# Designing a minibinder for the bS18 alanine N-acetyltransferase

The target is [ribosomal protein bS18]-alanine N-acetyltransferase from Actinomycetes.

Target sequence: MTIELGPLRRRDIRRCAELEAILFVGDDPWPESAFRAELESSHLHYLAARDGRTLVGYGGISRLGHHEPEYEIHTIGVDPAYQKRGIGQRLLDGLLAHADQDPGPIFLEVRTDNEAAIALYRGTGFETVGVRKRYYPGSGADAFTMKRPGRLG

Starting binder sequence: MTTVRVLRYRGFFFLYLPDGRVLSDRYLRYAEYDEEKKVWRVEFEDDDDNVINFEFPEGANEDEVEVELR

A model of the two together, with the target as the first chain:
């Protein structure tokens, strides 16, 4: 099996929302309308991971700053049947490579109990810089805010 | 007055500005719940010192709001 990365396209939106519903049960998962709003924005960059014609992962990063580059990872998801195969790392690396064309700090939020995702982010230079209490309204779970500093000094 | 699309998912507000930018909670100054009106009073300040404030209905995930941009 070969997993290929490429741009996320409008035809992928329904599958993204399906995976969101599975991956973020109880955490207010993103519906199709949210992914559509993201893909319509000029400041968003989204990647897809595919096994043939099947979408098995996605991730998106937004440029935030007007004067100085700043970024935020909005979501990264991998089909549970395809996890632990490095797909999440490949998606993350692709988003970081996009941002590093104009380097600046990158932020994200992650559940405090998602040890696998936290480890993934730390492996690429993210560190916890804050906690958002009850960030997930359905479950009441807390989220870490994590930051990867910009390259330039 | 400008129309701004507002999404709220996973507790985060996302403001989709007419110029194509998306402002997330990184730019949030406050979100305060008004129990009488059943709305969130929300204020953002972007990196150009524009202040954007609006009311967002409790329980909604999407709305369009009219705001003053300077």
């Amino acid at each position: 099996m070969t997993i290929e990365l490429g741009p996320l396209r409008r035809r992928d939106i329904r599958r993204c929302a399906e995976l969101e519903a599975i991956l973020f049960v109880g955490d207010d998962p993103w519906p199709e309308s949210a992914f559509r709003a993201e893909l319509e924005s000029s400041h968003l960059h989204y990647l897809a991971a595919r096994d043939g014609r099947t979408l098995v992962g996605y991730g998106g990063i937004s440029r935030l700053g007007h004067h100085e580059p700043e970024y935020e990872i909005h979501t990264i998801g991998v089909d549970p049947a395809y996890q632990k195969r490095g797909i999440g790392q490949r998606l993350l690396d692709g988003l970081l490579a996009h941002a590093d064309q104009d380097p600046g700090p990158i932020f994200l939020e992650v559940r405090t109990d998602n040890e696998a995702a936290i480890a993934l982010y730390r492996g690429t230079g993210f560190e916890t810089v804050g906690v958002r209490k009850r960030y997930y309204p359905g479950s009441g779970a807390d989220a870490f805010t994590m930051k990867r500093p910009g390259r330039l000094g | 007055m400008t129309t701004v699309r507002v999404l709220r998912y996973r507790g985060f507000f996302f403001l989709y500005l007419p110029d194509g930018r998306v402002l997330s909670d990184r730019y949030l100054r406050y979100a305060e719940y008004d129990e009488e009106k059943k709305v969130w009073r929300v204020e953002f300040e972007d990196d150009d010192d524009n202040v954007i404030n609006f009311e967002f209905p409790e329980g909604a995930n999407e709305d369009e709001v009219e705001v003053e941009l300077r």

All structures and binding outcomes here are computed predictions, and none comes from an assay.

## R10V and D47E

With R10V and D47E, predicted binding goes down, and the mutant has no reliable docked position. In the starting binder, R10 forms a salt bridge with target E20 and lies against F24, W30, Y135 and Y136, while D47 hydrogen-bonds to the backbone of target H66 and H67. Valine lacks arginine's charge and reach, and glutamate moves the acid farther out. Either could be responsible.

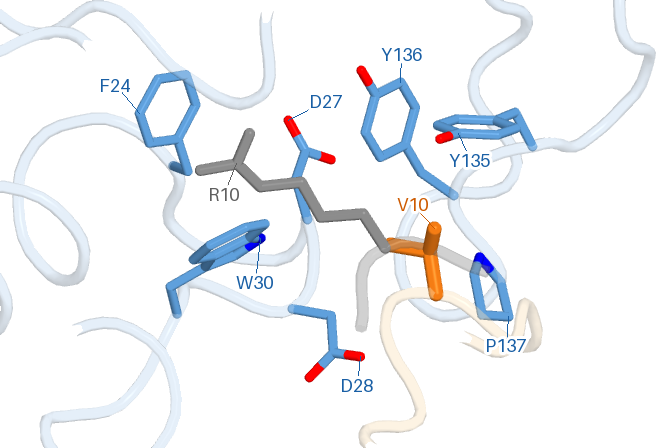
R10V near target F24, W30 and Y135, with the old side chain gray, the new one orange and target residues blue. Only one of the repeated predictions is pictured each time, with dashes for its possible hydrogen bonds; the text goes by what most predictions agree on, which may be fewer bonds.

## R10Y and G20Q

R10Y with G20Q probably makes a worse binder, again without a trustworthy placement. Tyrosine could pack among the target's aromatics but cannot replace the salt bridge to E20. Glutamine adds a side chain where the backbone of binder G20 hydrogen-bonds to target S41, which may cause crowding.

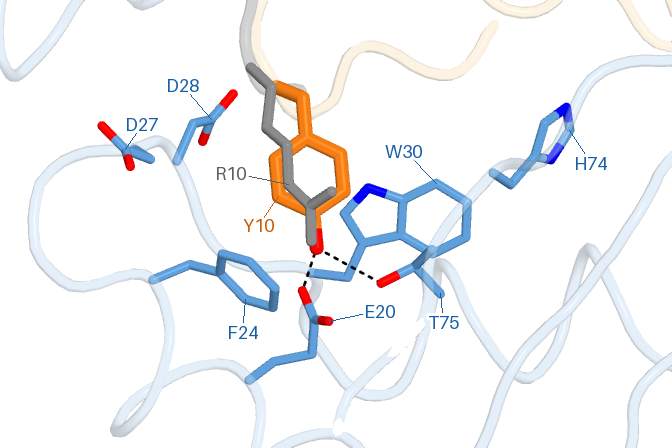
R10Y near target E20, F24 and W30.

## F14I

If F14I is made, binding is likely to be better. The isoleucine, on the binder's second strand, packs against target W30 and H74 just as phenylalanine does, and binder R10 gains packing on target D28. A compact, branched side chain may suit this strand and surface better, though the contacts barely distinguish the two. This mutant becomes the running best.

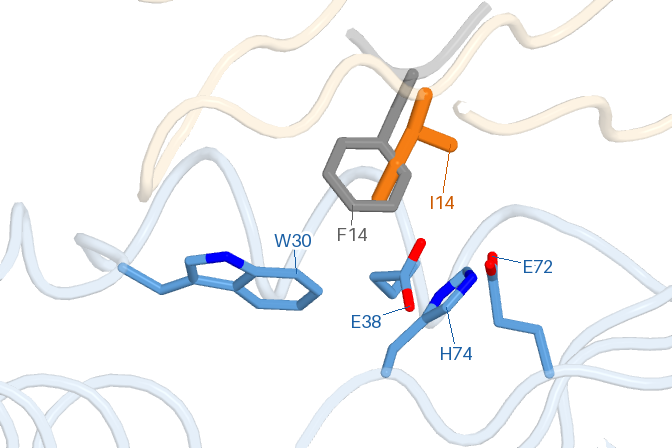
F14I beside target W30 and H74.

## D47W

The predicted outcome of D47W is a loss of binding. Binder D47 packs on target G65 and H67 and hydrogen-bonds to the backbone of H66 and H67. Tryptophan only rests against H66, and neighboring binder D48 loses its hydrogen bond to H67. This target loop appears to need a hydrogen-bond acceptor more than a large ring.

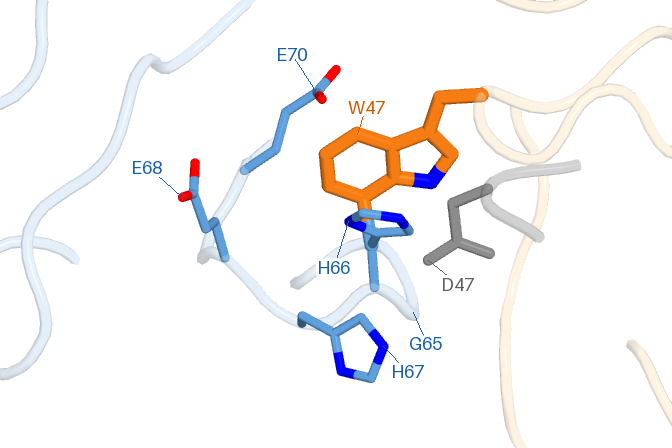
D47W beside target G65, H66 and H67.

## R5H, R8F and A31V

Against the running best, the R5H, R8F and A31V mutant is the better predicted binder, and all three mutations carry forward. Their own contacts do not explain why. H5 gives up a salt bridge with target E40 and only grazes A37, position 8 stays marginal to target D28, and position 31 has no lasting contact. Elsewhere, binder F12 gains packing on target R132 and D47 adds a hydrogen bond to H67, so the benefit may be indirect.

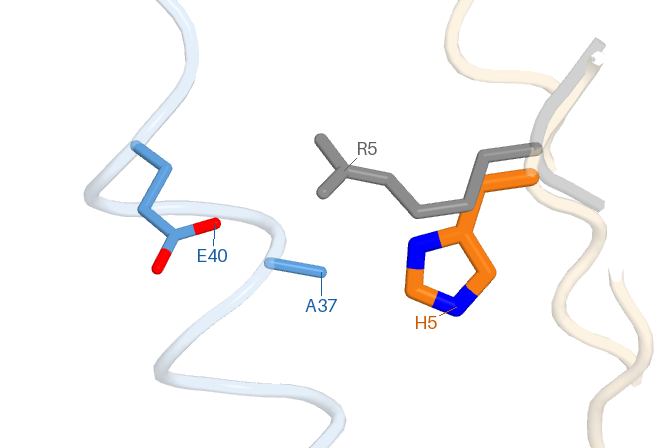
R5H near target A37 and E40.

## Y9V and S24M

With Y9V and S24M, predicted binding drops sharply. Binder Y9 spans target W30, P31 and A34, whereas valine reaches only W30. Methionine packs on target E72 and H74 but gives up serine's hydrogen bond to E72. A backbone link from binder V22 to target G65 also disappears. Reduced coverage and lost polar pairing could both contribute.

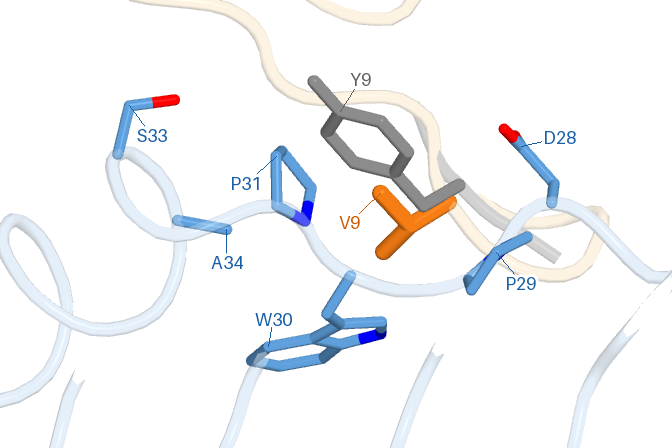
Y9V near target W30, P31 and A34.

## Y9R, F12I and D48E

Combining Y9R, F12I and D48E probably makes a far worse binder. R9 touches target D28 and W30 but leaves P31 and A34. I12 trades packing on target E109 and R132 for Y135, and E48 loses aspartate's hydrogen bonds to target H66 and H67. With contacts lost at three sites, no single mutation can be blamed.

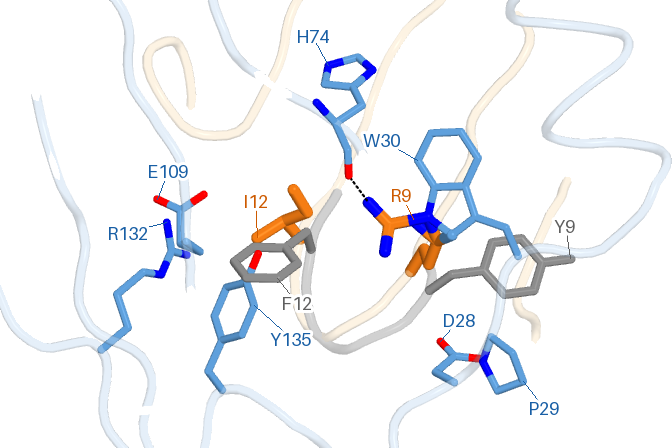
Y9R and F12I near target D28, W30, E109, R132 and Y135.

## Y27F and W40L

If Y27F and W40L are made, binding is likely to improve. F27 keeps its packing on target L64 while losing the hydroxyl's bond to E70. L40 packs on target Y135 and Y136, where tryptophan has no stable contact, and binder L28, Y33 and E58 also engage that pair. The smaller leucine may let these tyrosines settle against the binder, although its effect is not isolated. Both mutations join the running best.

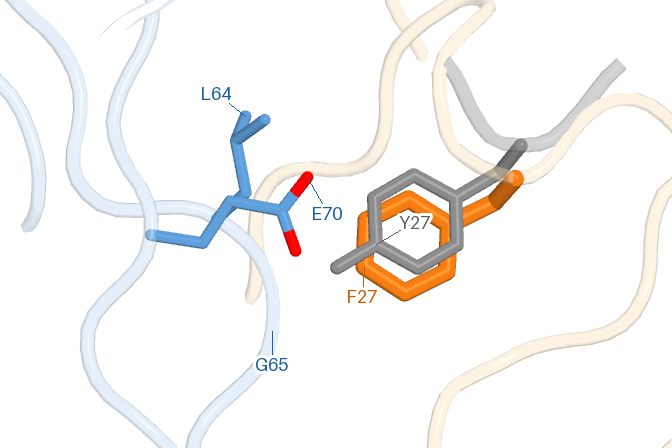
Y27F beside target L64 and E70.

## Y9H and S24N

The expected outcome of Y9H with S24N is weaker binding. H9 retains target W30 and hydrogen-bonds to the backbone of D28, but loses P31. N24 preserves the bond to target E72 and adds packing on L64. Meanwhile, binder R10 loses its salt bridge with target E20 and its packing on F24, suggesting a disturbance that the new contacts do not offset.

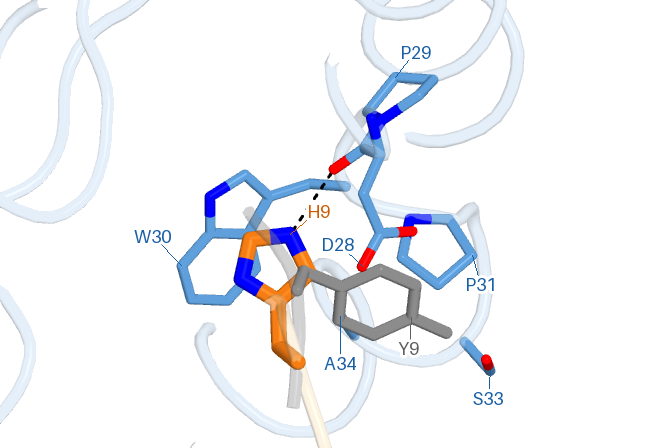
Y9H near target D28, W30 and P31.

## F27N and D47E

Between the running best and the F27N, D47E mutant, the prediction favors the running best. Polar N27 loses the hydrophobic contact with target L64, while E47 keeps the hydrogen bonds to the backbone of target H66 and H67. Binder Y33 and L40 also lose contacts with target Y136 and Y135, respectively. F27N looks the likelier cause, but neither mutation is tested alone.

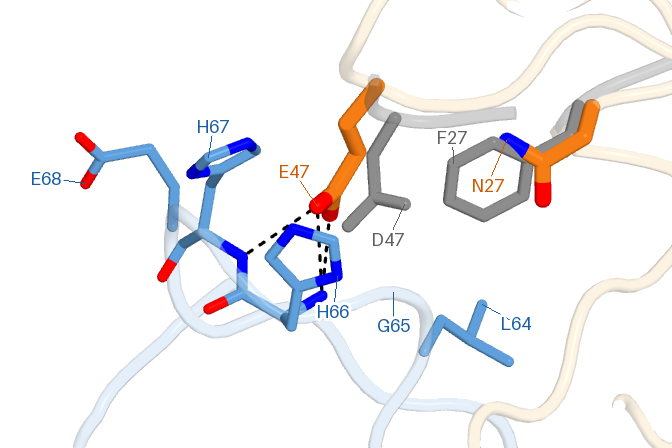
D47E and F27N near target L64, G65, H66 and H67.

## E58W and E62W

With E58W and E62W, predicted binding falls a long way. W58 fails to keep glutamate's contact with target Y136, and W62 exchanges a hydrogen bond to target S33 for packing on A37. Binder F8 and D25 lose target Y135, and R26 loses L64. The bulky rings may shift the binder across the surface.

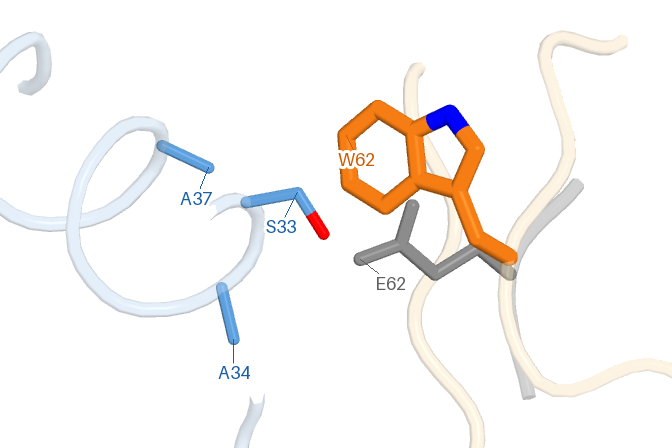
E62W near target S33 and A37.

## L7Q and D25N

L7Q with D25N probably makes a better binder, and both mutations are kept. Q7 packs on target A34 as leucine does. N25 retains the hydrogen bond to target Y135 and adds one to E109, plausibly because a neutral amide can donate to an acid that would repel aspartate. Binder F8 and G11 also gain contacts with target S139, and G59 with Y136. The credit belongs to the pair.

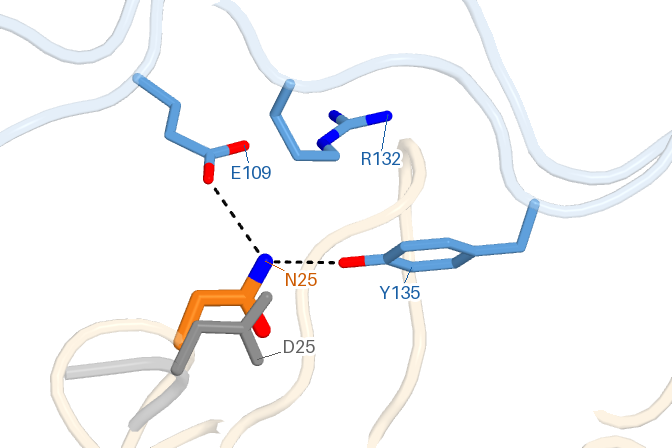
D25N near target E109, R132 and Y135.

## R21N and L28I

If R21N and L28I are made, binding is likely to be much poorer, and no dependable docking emerges. In the running best, R21 lies along target G65 and H66, while L28 only brushes target Y135. Shortening R21 therefore puts more contact at risk, though isoleucine could also alter the binder's loop.

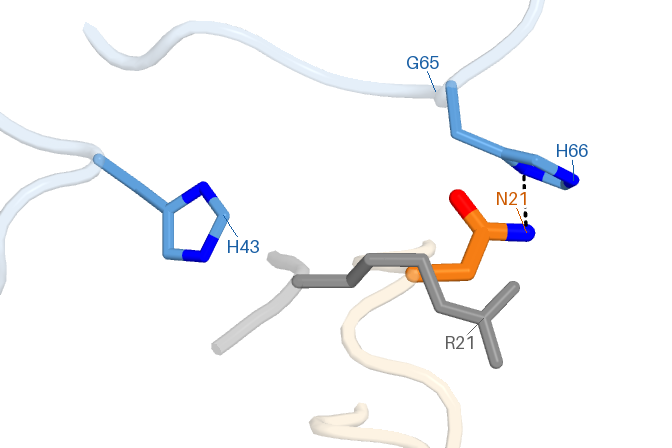
R21N near target H43, G65 and H66.

## R10S, Y33R and E62R

The predicted outcome of R10S, Y33R and E62R is a large loss of binding, with the placement left uncertain. Serine cannot supply R10's salt bridge to target E20 or match its packing on F24, D27 and D28. The arginines replace an aromatic contact with target Y136 and an acid bonded to S33. Any of these changes could matter.

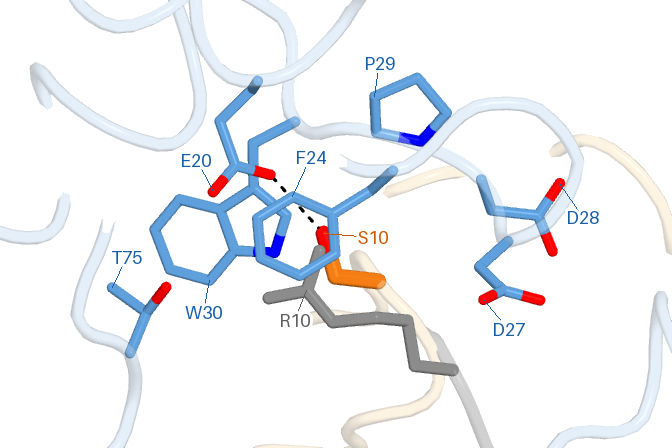
R10S near target E20, F24, D27 and D28.

## R26Y and F27Y

The running best is predicted to bind far better than the R26Y, F27Y mutant, which finds no convincing position. Binder R26 packs on target L64 and F107 and forms a salt bridge with E70, which tyrosine cannot make. Position 27, also against L64, is tyrosine in earlier designs that dock, so R26Y is the stronger suspect.

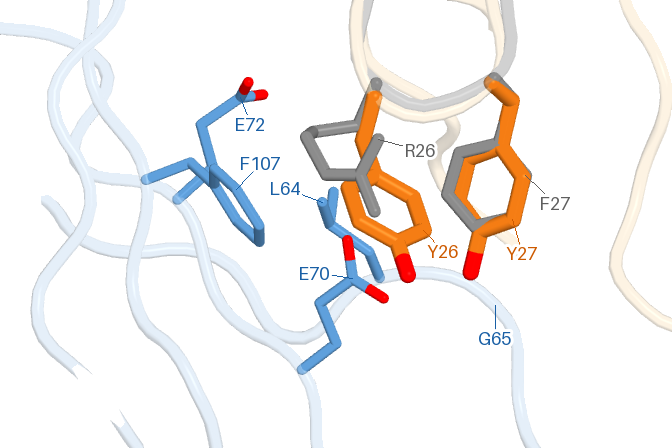
R26Y and F27Y near target L64, E70 and F107, with the mutant laid onto the earlier design's pose.

## R21E

With R21E alone, predicted binding goes down steeply and no reliable complex forms. The mutation reverses the charge of the binder side chain lying against target G65 and H66. Since neutral asparagine also appears in a mutant that fails to dock, arginine's length, its positive charge or both may be needed.

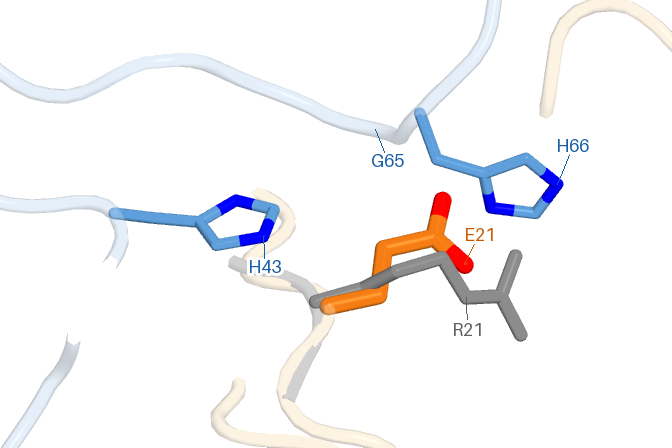
R21E near target H43, G65 and H66, with the mutant laid onto the earlier design's pose.

## The overall best design

The overall best is the L7Q, D25N mutant, which also carries R5H, R8F, F14I, Y27F, A31V and W40L. It is predicted to bind far better than the starting design, and its interface is modelled with confidence.

Final binder sequence: MTTVHVQFYRGFFILYLPDGRVLSNRFLRYVEYDEEKKVLRVEFEDDDDNVINFEFPEGANEDEVEVELR

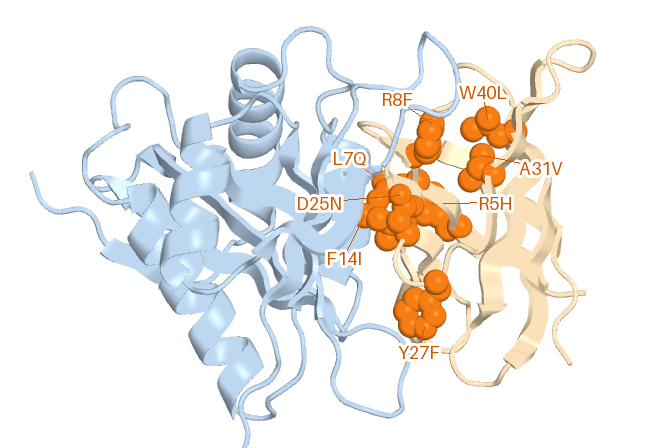
The final complex, with the target pale blue, the binder pale orange and side chains that differ from the start as orange spheres.

## What the target wants from a binder

The predictions favor arginine at binder positions 10, 21 and 26, facing target E20, the G65–H66 loop and E70, respectively. Every mutant that replaces one loses reliable docking, though only R21 is changed alone.

Hydrophobic contact comes from binder Y9 across target W30, P31 and A34, I14 on W30 and H74, F27 on L64, and F8, Y33 and L40 around Y135 and Y136. A broad ring seems to suit position 9, while smaller aliphatic side chains accompany predicted gains at 14 and 40.

At polar sites, the predictions favor binder S24 for target E72, a neutral amide at 25 for E109 and Y135, aspartates at 47 and 48 for H66 and H67, and E62 for S33. They argue against an acid at binder position 21, tryptophan at 47 or at 58 and 62 together, and losing the ring at 27. Most of these preferences rest on combined mutations, so the single changes at 14, 21 and 47 are the firmest guides.